# Reading a minibinder interface on OXCT B

A leucine on one strand of the target offers a binder two things at once: a backbone to hydrogen-bond with and a nonpolar side chain to rest against. The target is subunit B of a bacterial succinyl-CoA:3-ketoacid-coenzyme A transferase (OXCT B), and its partner is a 65-residue minibinder. All structures and binding outcomes here are computed, not measured.

Target sequence: MTGTLPTAEVTGRTREGIAQRLAQDLKDGYVVNLGVGIPLFVPLFIPADTEVVLHAENGVLGLGPAPEGDGDPDLTDAGKQSITLMPGAAITDSAMSFAMIRGGHLDVTVLGALQVSAAGDLANWYVPGKSPAVGGAMDLVAGTPQVWVTMEHVDRQGRPKVLPECTMPLTGRACVTRIYTDLAVFHVVDGTLRLVECAPGVTPDQVRERTAAPYTEDLHP

Starting binder sequence: SEHNLMQLREIAQILEDLIKEHGGTDVEVVERFERDSHGNPIVIYYFKWTDKKGEVHRIRMIFNL

A model of the two together, with the target as the first chain:
């Protein structure tokens, strides 16, 4: 008998479940920037009575060509300026007033990631075998007060993705404020990582065993 | 840029497909080309659907071109 042995892996949230958990933290009136991957599930789970404006930038938020392709580091700056102008001149009257009050600036950028660090560094893309010189999201994330990451807690080999320091090229430095995984929710506060929630059926010890970054527990019953 | 627009249409299609896969009915998607206040081109996708509970959802997705 040669079957796949059961692993001792912890079963947490699905990819959709990560996005669902994050969507519950969005507030009415938010302007939210979405990357590809798990972040694209977020709109499905925003409560119908919560009004948000979604923004997604090709190439800046992990949607563009492979990092070596036609990516341009300056696309992040253009995206940041466009976000500032999103309630723009094309909307006039009471709808424009509402949009300017609610959506004049980004409130949250939601991204996938390959790695995050305890200090809130972000590595969210790379091209294997190619120069890693193309930056995508660095300037955009710098213009957003909140950067929330969605990702699986460990990679396909079971290696932690929440690290003391990223080992892949950074997309953003000290910019991540929340991390939503299939196992846990972390907040980054003053450059330190706090575990604020375990996923249903996941224990703090299971999170500790799968997280390489130092962190404190700030769990509430 | 034309490459950006093709990729943005793919993203909008992915979201429409996800809405339908999660029980969305009466799904409407409208693409509109506009300019921001600095004259930069943008595209706005308006999504409307009815969820499994019969509630109507409306969202806007705004992309820079």
């Amino acid at each position: 008998m040669t079957g796949t042995l059961p692993t001792a892996e912890v079963t947490g949230r699905t990819r959709e479940g990560i996005a669902q958990r994050l969507a519950q933290d969005l507030k009415d009136g938010y302007v939210v920037n979405l990357g590809v991957g798990i972040p694209l599930f977020v709109p499905l789970f925003i409560p119908a009575d919560t009004e948000v404006v979604l923004h997604a930038e090709n190439g800046v938020l992990g949607l563009g060509p492979a990092p070596e392709g036609d990516g341009d580091p300056d696309l992040t700056d253009a995206g940041k300026q466009s976000i500032t102008l999103m309630p723009g001149a094309a909307i006039t009257d009471s709808a424009m007033s509402f949009a300017m009050i609610r959506g004049g600036h980004l409130d949250v950028t939601v991204l996938g990631a390959l790695q995050v660090s305890a200090a809130g560094d972000l590595a969210n893309w790379y091209v294997p075998g190619k120069s890693p010189a193309v930056g995508g999201a660095m300037d955009l994330v710098a213009g957003t007060p909140q950067v929330w990451v969605t990702m699986e807690h460990v990679d396909r080999q079971g290696r932690p993705k929440v690290l003391p320091e990223c080992t892949m090229p950074l997309t953003g430095r000290a910019c991540v404020t929340r991390i939503y995984t299939d196992l846990a929710v972390f907040h980054v506060v003053d450059g330190t990582l706090r575990l604020v929630e375990c996923a249903p059926g996941v224990t703090p010890d299971q999170v500790r065993e799968r997280t390489a970054a130092p962190y404190t527990e700030d769990l509430h019953p | 840029s034309e490459h950006n627009l093709m990729q943005l249409r793919e993203i909008a299609q992915i979201l429409e497909d996800l809405i339908k896969e999660h029980g969305g009915t009466d799904v409407e998607v409208v693409e509109r080309f506009e300019r921001d206040s600095h004259g930069n081109p943008i595209v706005i996708y308006y999504f409307k659907w009815t969820d499994k509970k019969g509630e109507v959802h409306r969202i806007r997705m705004i992309f820079n071109l």

That leucine is target Leu54, and at the start its backbone pairs with Arg60 and Ile62 in the binder's third strand. Alongside, the binder's helix lies across target Leu40, Phe41, Pro43 and Leu44. Each design is made from, and compared with, the best so far, which we call the template.

## The end of the third strand and the start of the helix

Introduce p.Asn64Asp into the binder and what you get is no real shift in predicted binding. Asn64, at the end of the third strand, rests against target Ser82, whereas the aspartate sits near the like charge of target Glu57. The binder also moves, bringing its Gln7 and Ile11 against target Leu63 and Leu61, which may offset any repulsion. The template is unchanged.

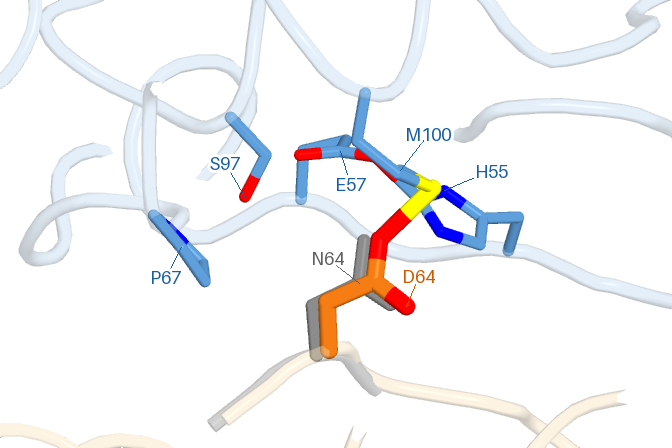
Binder replacement p.Asn64Asp, with the old side chain in gray, the new one in orange, and target residues including His55 and Glu57 in blue. In every panel, a dashed line is a polar contact in that particular model; the text follows the consensus of the predictions, so the two can differ.

The variant carrying p.Asn4Lys and p.Val56Tyr underperforms the template in predicted binding. In the binder's helix, Asn4 hydrogen-bonds to target Asn58, while Val56 of the third strand only grazes target Ala48. The variant cannot be placed reliably, so its contacts are unknown. A lost hydrogen bond or the bulk of tyrosine could be responsible, and neither replacement is kept.

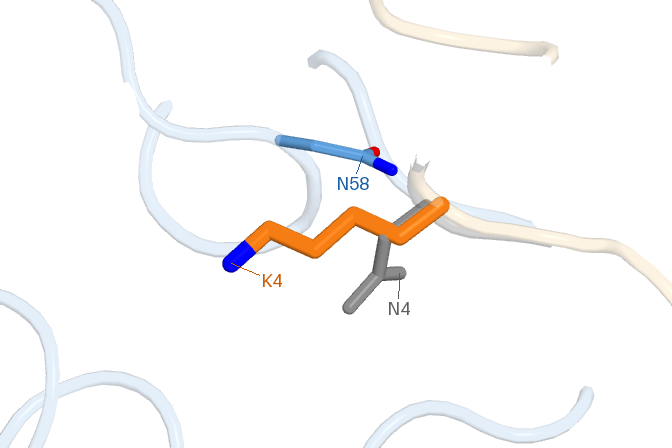
Binder replacement p.Asn4Lys, laid onto the template's pose beside target Asn58.

With p.Asn4Glu and p.Trp49Val in place, the binder plausibly binds less well, according to the model. Again the partner of target Asn58 changes, this time along with a second-strand tryptophan that lightly touches target Pro43. No dependable pose emerges. It is tempting to blame position 4, but shrinking a tryptophan could also disturb the binder's own fold. The starting design remains the template.

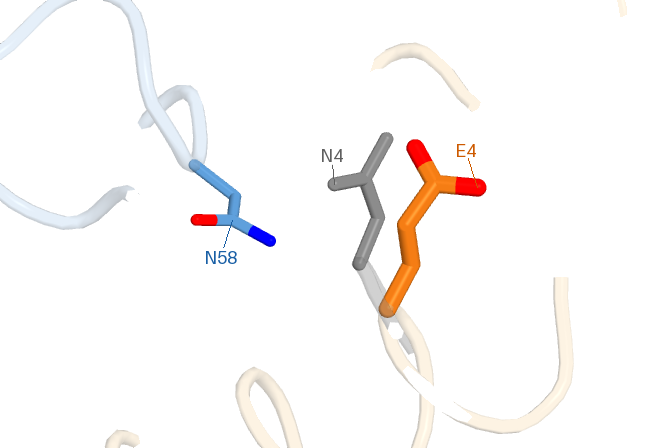
Binder replacement p.Asn4Glu, laid onto the template's pose beside target Asn58.

## The helix and the first strand

The variant with p.Leu8Ala and p.Glu34Val probably binds more strongly, the calculation indicates. Leu8 of the binder's helix lies against target Asn58, which alanine scarcely reaches. On the first strand, Glu34 has no lasting contact, and valine just brushes target Leu75.

These faint contacts do not explain the gain, but the binder adopts a different pose. Less bulk beside a polar residue, or the removal of a charge, may let it settle better, and valine generally suits a strand. We cannot separate the two replacements, and both enter the template.

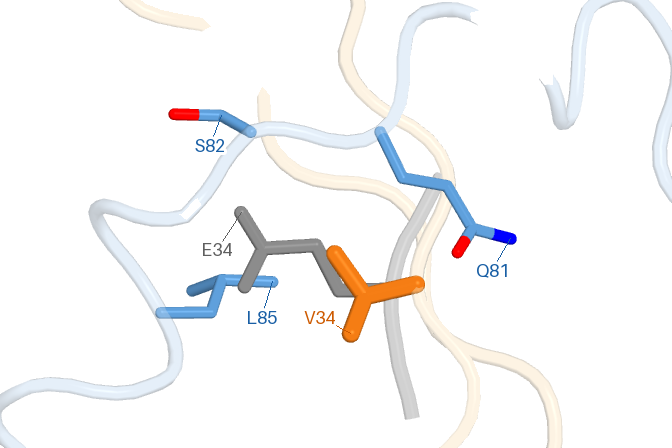
Binder replacement p.Glu34Val with target Gln81, Ser82 and Leu85.

Our model suggests that p.Arg35Lys has little effect on recognition of the target. This first-strand arginine only skims target Leu75, and lysine keeps the charge without finding a steady partner. As the pose adjusts, binder Ile62 gains target Val53 while binder Ile11 loses target Leu40, perhaps an even trade. Arg35 stays.

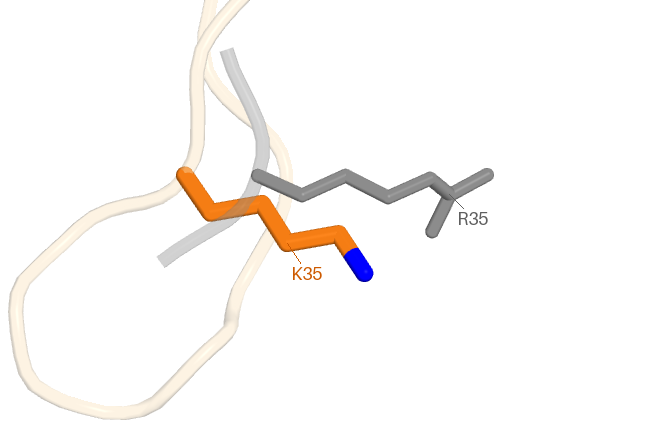
Binder replacement p.Arg35Lys, with no target residue near enough to draw.

Introduce p.Asp36Arg next door and predicted binding stays about level. The aspartate makes marginal contact with target Ala95, and the arginine makes none that persists. The shifted binder also loses a backbone hydrogen bond between its Asn64 and target Asn58. Tolerance of a charge reversal suggests that position 36 is peripheral, and the template keeps its aspartate.

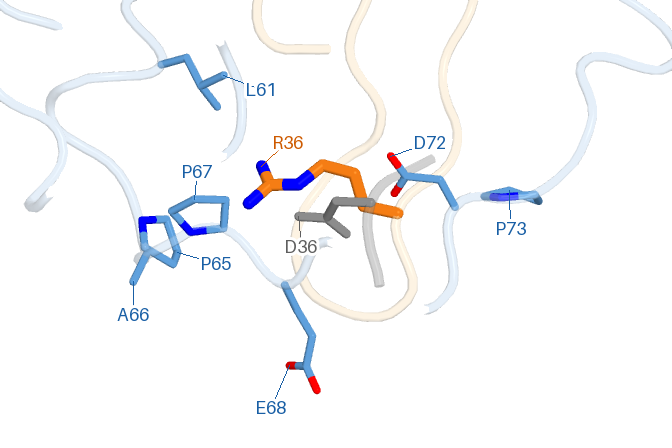
Binder replacement p.Asp36Arg with target residues including Pro67, Glu68 and Asp72.

The design combining p.Asn4Ser and p.Leu5Arg parallels the template in computed binding. In the template's present pose, binder Asn4 both leans on target Asn58 and makes a backbone hydrogen bond to it. Serine keeps that bond alone, while Arg5 gives up the leucine's slight contact with the same target residue. Asparagine therefore seems dispensable at position 4 in this pose. Neither replacement is carried forward.

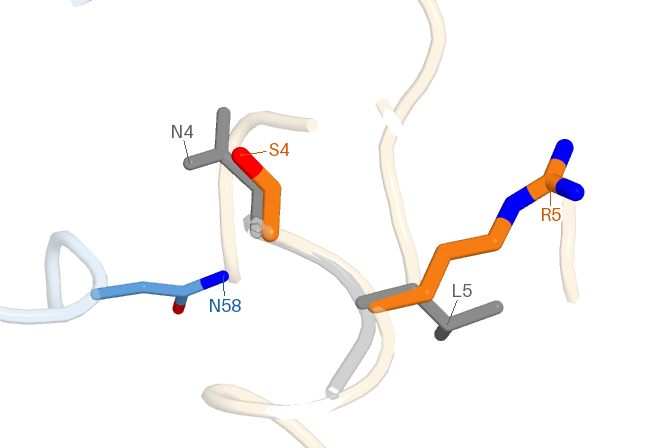
Binder replacements p.Asn4Ser and p.Leu5Arg with target Asn58.

## The paired strands

The p.Arg60Pro variant is predicted to bind far more strongly. Arg60, in the binder's third strand, shares a backbone hydrogen bond with target Leu54. Proline preserves this link and adds packing against target Val53. With the accompanying shift, binder Ile59 meets target Ile46 and binder Ile62 meets Val53, although binder Ile11 leaves target Leu40 and Leu61.

Proline often disrupts strands because it has no backbone NH to donate, but its carbonyl can still accept a hydrogen bond. Here its compact, nonpolar ring plausibly suits the neighbouring valine better than a long, charged side chain does, and its rigidity may help hold the strand in place. Pro60 joins the template.

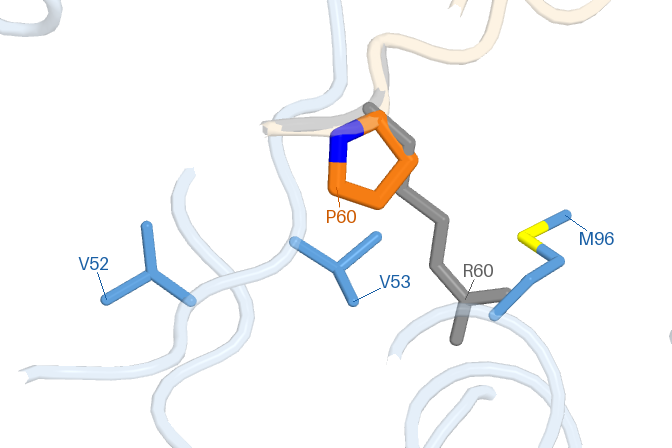
Binder replacement p.Arg60Pro with target Val52, Val53 and Met96.

## The first strand and the loop around target Leu85

With p.Glu28Thr in place, the modelled binder plausibly binds about as well as before. Glu28 of the first strand hardly reaches target Ser82, whereas threonine settles against target Met86 in a shifted pose. Its methyl group is a reasonable partner for methionine, yet a new contact need not bring a net gain. The template keeps Glu28.

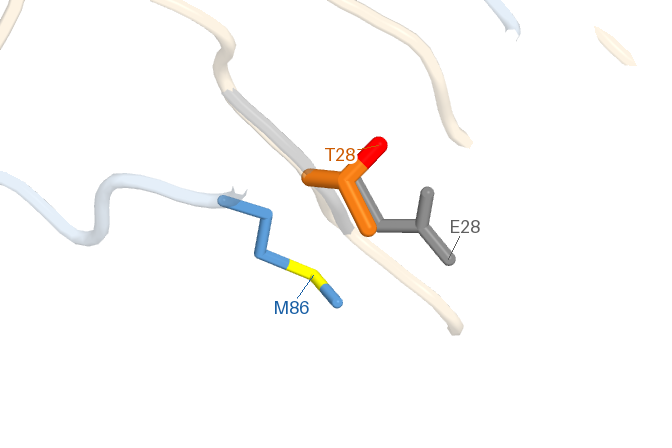
Binder replacement p.Glu28Thr with target Met86.

The p.Val30Ile variant is expected to bind about as strongly as the template. Binder Val30 rests on target Leu85, and the slightly larger isoleucine rests on target Met86 as the binder moves. One hydrophobic contact appears to stand in for another, and valine is retained.

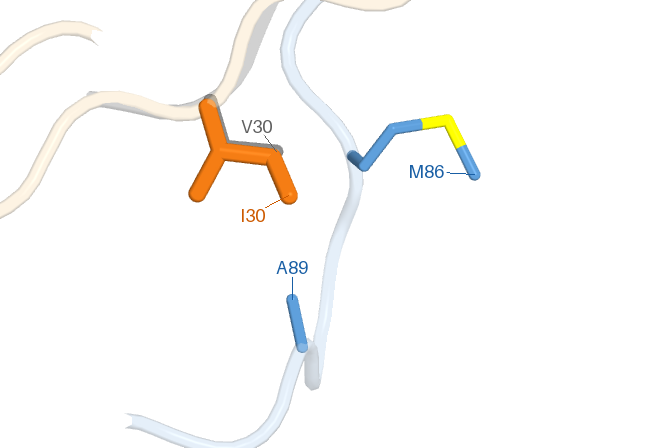
Binder replacement p.Val30Ile with target Met86 and Ala89.

## The far end of the helix and the binder's sheet

Our model suggests that p.Leu18Ile together with p.His22Tyr severely hinders recognition of the target. In the template's helix, Leu18 nestles among target Leu40, Phe41 and Leu44, and His22 lies against target Glu16, Phe41, Leu44 and Phe45.

The variant has no trustworthy pose, so we can only infer the cause. Isoleucine branches close to the backbone and may fit this patch poorly, while tyrosine may be too long for the space histidine fills. Either or both could be at fault, and both are left behind.

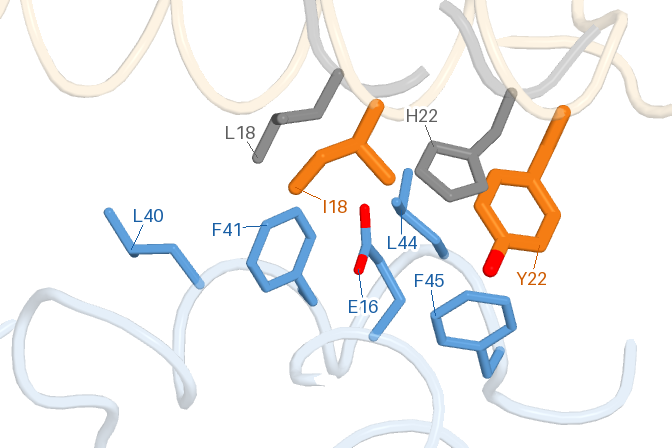
Binder replacements p.Leu18Ile and p.His22Tyr, laid onto the template's pose with target Glu16, Leu40, Phe41, Leu44 and Phe45.

Introduce p.Met61Leu into the third strand and the computed binding hardly moves. Both side chains lie against target Leu54, and leucine also reaches target His55. Binder Gln7 gains a hydrogen bond to target Asn58 as the pose adjusts. Either medium-sized nonpolar residue seems adequate, and Met61 remains.

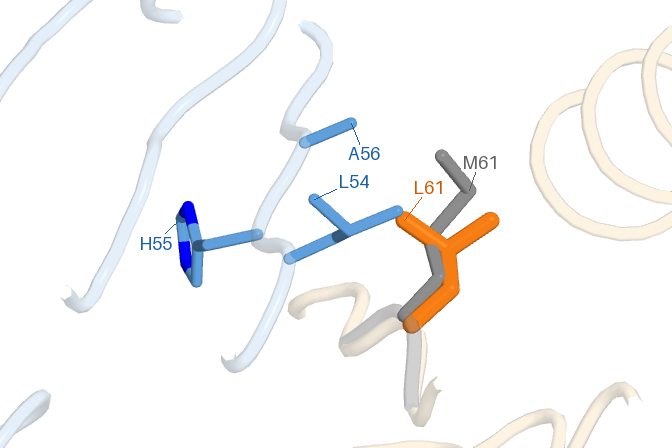
Binder replacement p.Met61Leu with target Leu54, His55 and Ala56.

The variant with p.Val30Gln and p.Phe33Asn roughly matches the template in predicted binding. Like isoleucine before it, glutamine at binder position 30 trades target Leu85 for Met86, so a strictly nonpolar residue appears unnecessary. Position 33, also on the first strand, has no stable target contact before or after. The shift brings binder Ile11 and Ile14 against target Leu61 and Leu75, without evident benefit, and the template stands.

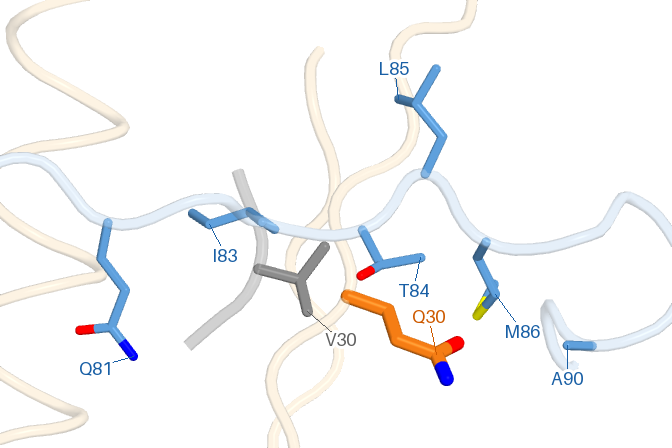
Binder replacement p.Val30Gln with target residues including Thr84, Leu85 and Met86.

With p.His22Gln and p.Ile42Met in place, the prediction is that the binder plausibly binds worse. Glutamine only grazes target Leu44 and Phe45, giving up the histidine's contacts with target Glu16 and Phe41. On the binder's second strand, Ile42 has no steady partner, and methionine just reaches target Phe98 in the shifted pose. Lost packing by the flat histidine ring is the likelier cause, although no design changes His22 alone. Neither replacement is adopted.

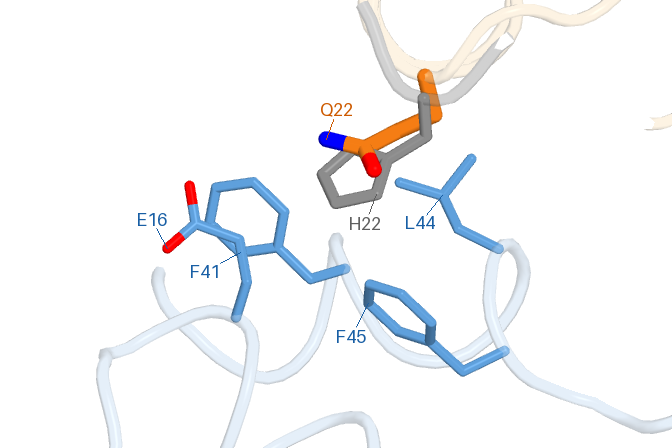
Binder replacement p.His22Gln with target Glu16, Phe41, Leu44 and Phe45.

The p.Tyr46Asn variant probably binds about as strongly as the template, as modelled. Tyr46 of the second strand lies on target Met96. With the smaller asparagine the pose moves, and both Asn46 and binder Arg32 meet target Ile91. These contacts may make up for the missing ring. The template keeps its tyrosine.

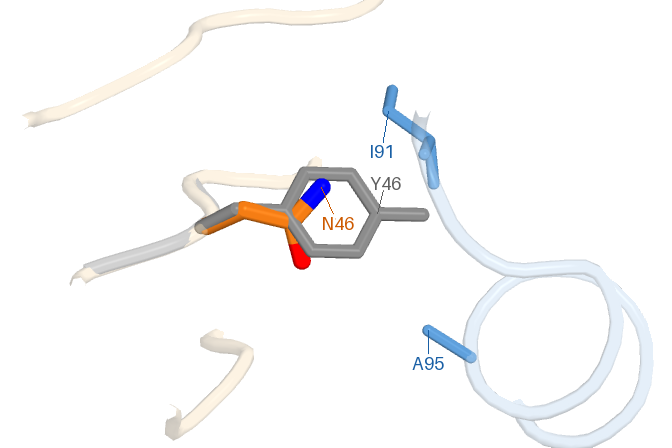
Binder replacement p.Tyr46Asn with target Ile91 and Ala95.

Our model suggests that p.Arg32Glu greatly hinders recognition of the target. Arg32 of the first strand lies against target Leu85, while glutamate finds no lasting contact. In the shifted pose, binder His57 loses its hydrogen bond to the backbone of target Ile46, although binder Ile11 gains target Leu61.

Arginine's long side chain can supply packing that the shorter glutamate may be unable to match. The charge reversal could matter too, but no salt bridge to the target is seen, and the contacts only partly explain so large a drop. Arg32 is retained.

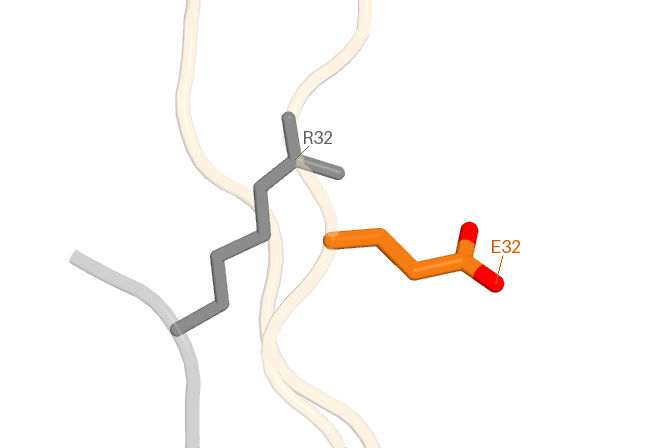
Binder replacement p.Arg32Glu, with no target residue near enough to draw.

## The interface as a whole

The best design carries p.Leu8Ala, p.Glu34Val and p.Arg60Pro. It is predicted to bind far better than the starting design, and its interface is modelled with confidence.

Final binder sequence: SEHNLMQAREIAQILEDLIKEHGGTDVEVVERFVRDSHGNPIVIYYFKWTDKKGEVHRIPMIFNL

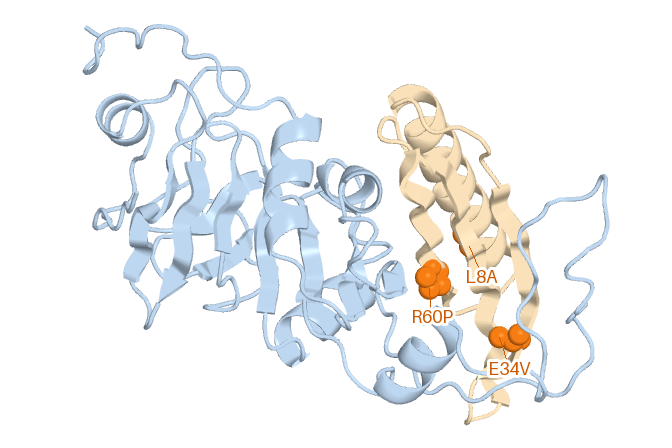
The whole final complex, with the target in pale blue, the binder in pale orange, and side chains that differ from the start as orange spheres.

The predictions favor a binder strand that pairs with the backbone of target Leu54 and Ala56 and offers nonpolar side chains from Ile59 through Phe63. Proline is strongly preferred to arginine at position 60, beside target Val53, and either methionine or leucine serves at 61. Binder His57 adds a hydrogen bond to the backbone of target Ile46.

On the binder's helix, the favored arrangement sets Leu15, Leu18, Ile19 and the ring of His22 against the target's hydrophobic patch from Leu40 to Phe45. On the first strand, it sets the long side chain of Arg32 against target Leu85. Ala8 and Val34 are supported only as a pair, while binder positions 28, 30, 35, 36 and 46 tolerate the alternatives tried.

The predictions argue against glutamate at binder position 32 and against the paired replacements that disturb His22, even when the accompanying change looks conservative. They also disfavor Lys4 with Tyr56 and Glu4 with Val49 in the starting design, without showing which member of each pair is responsible.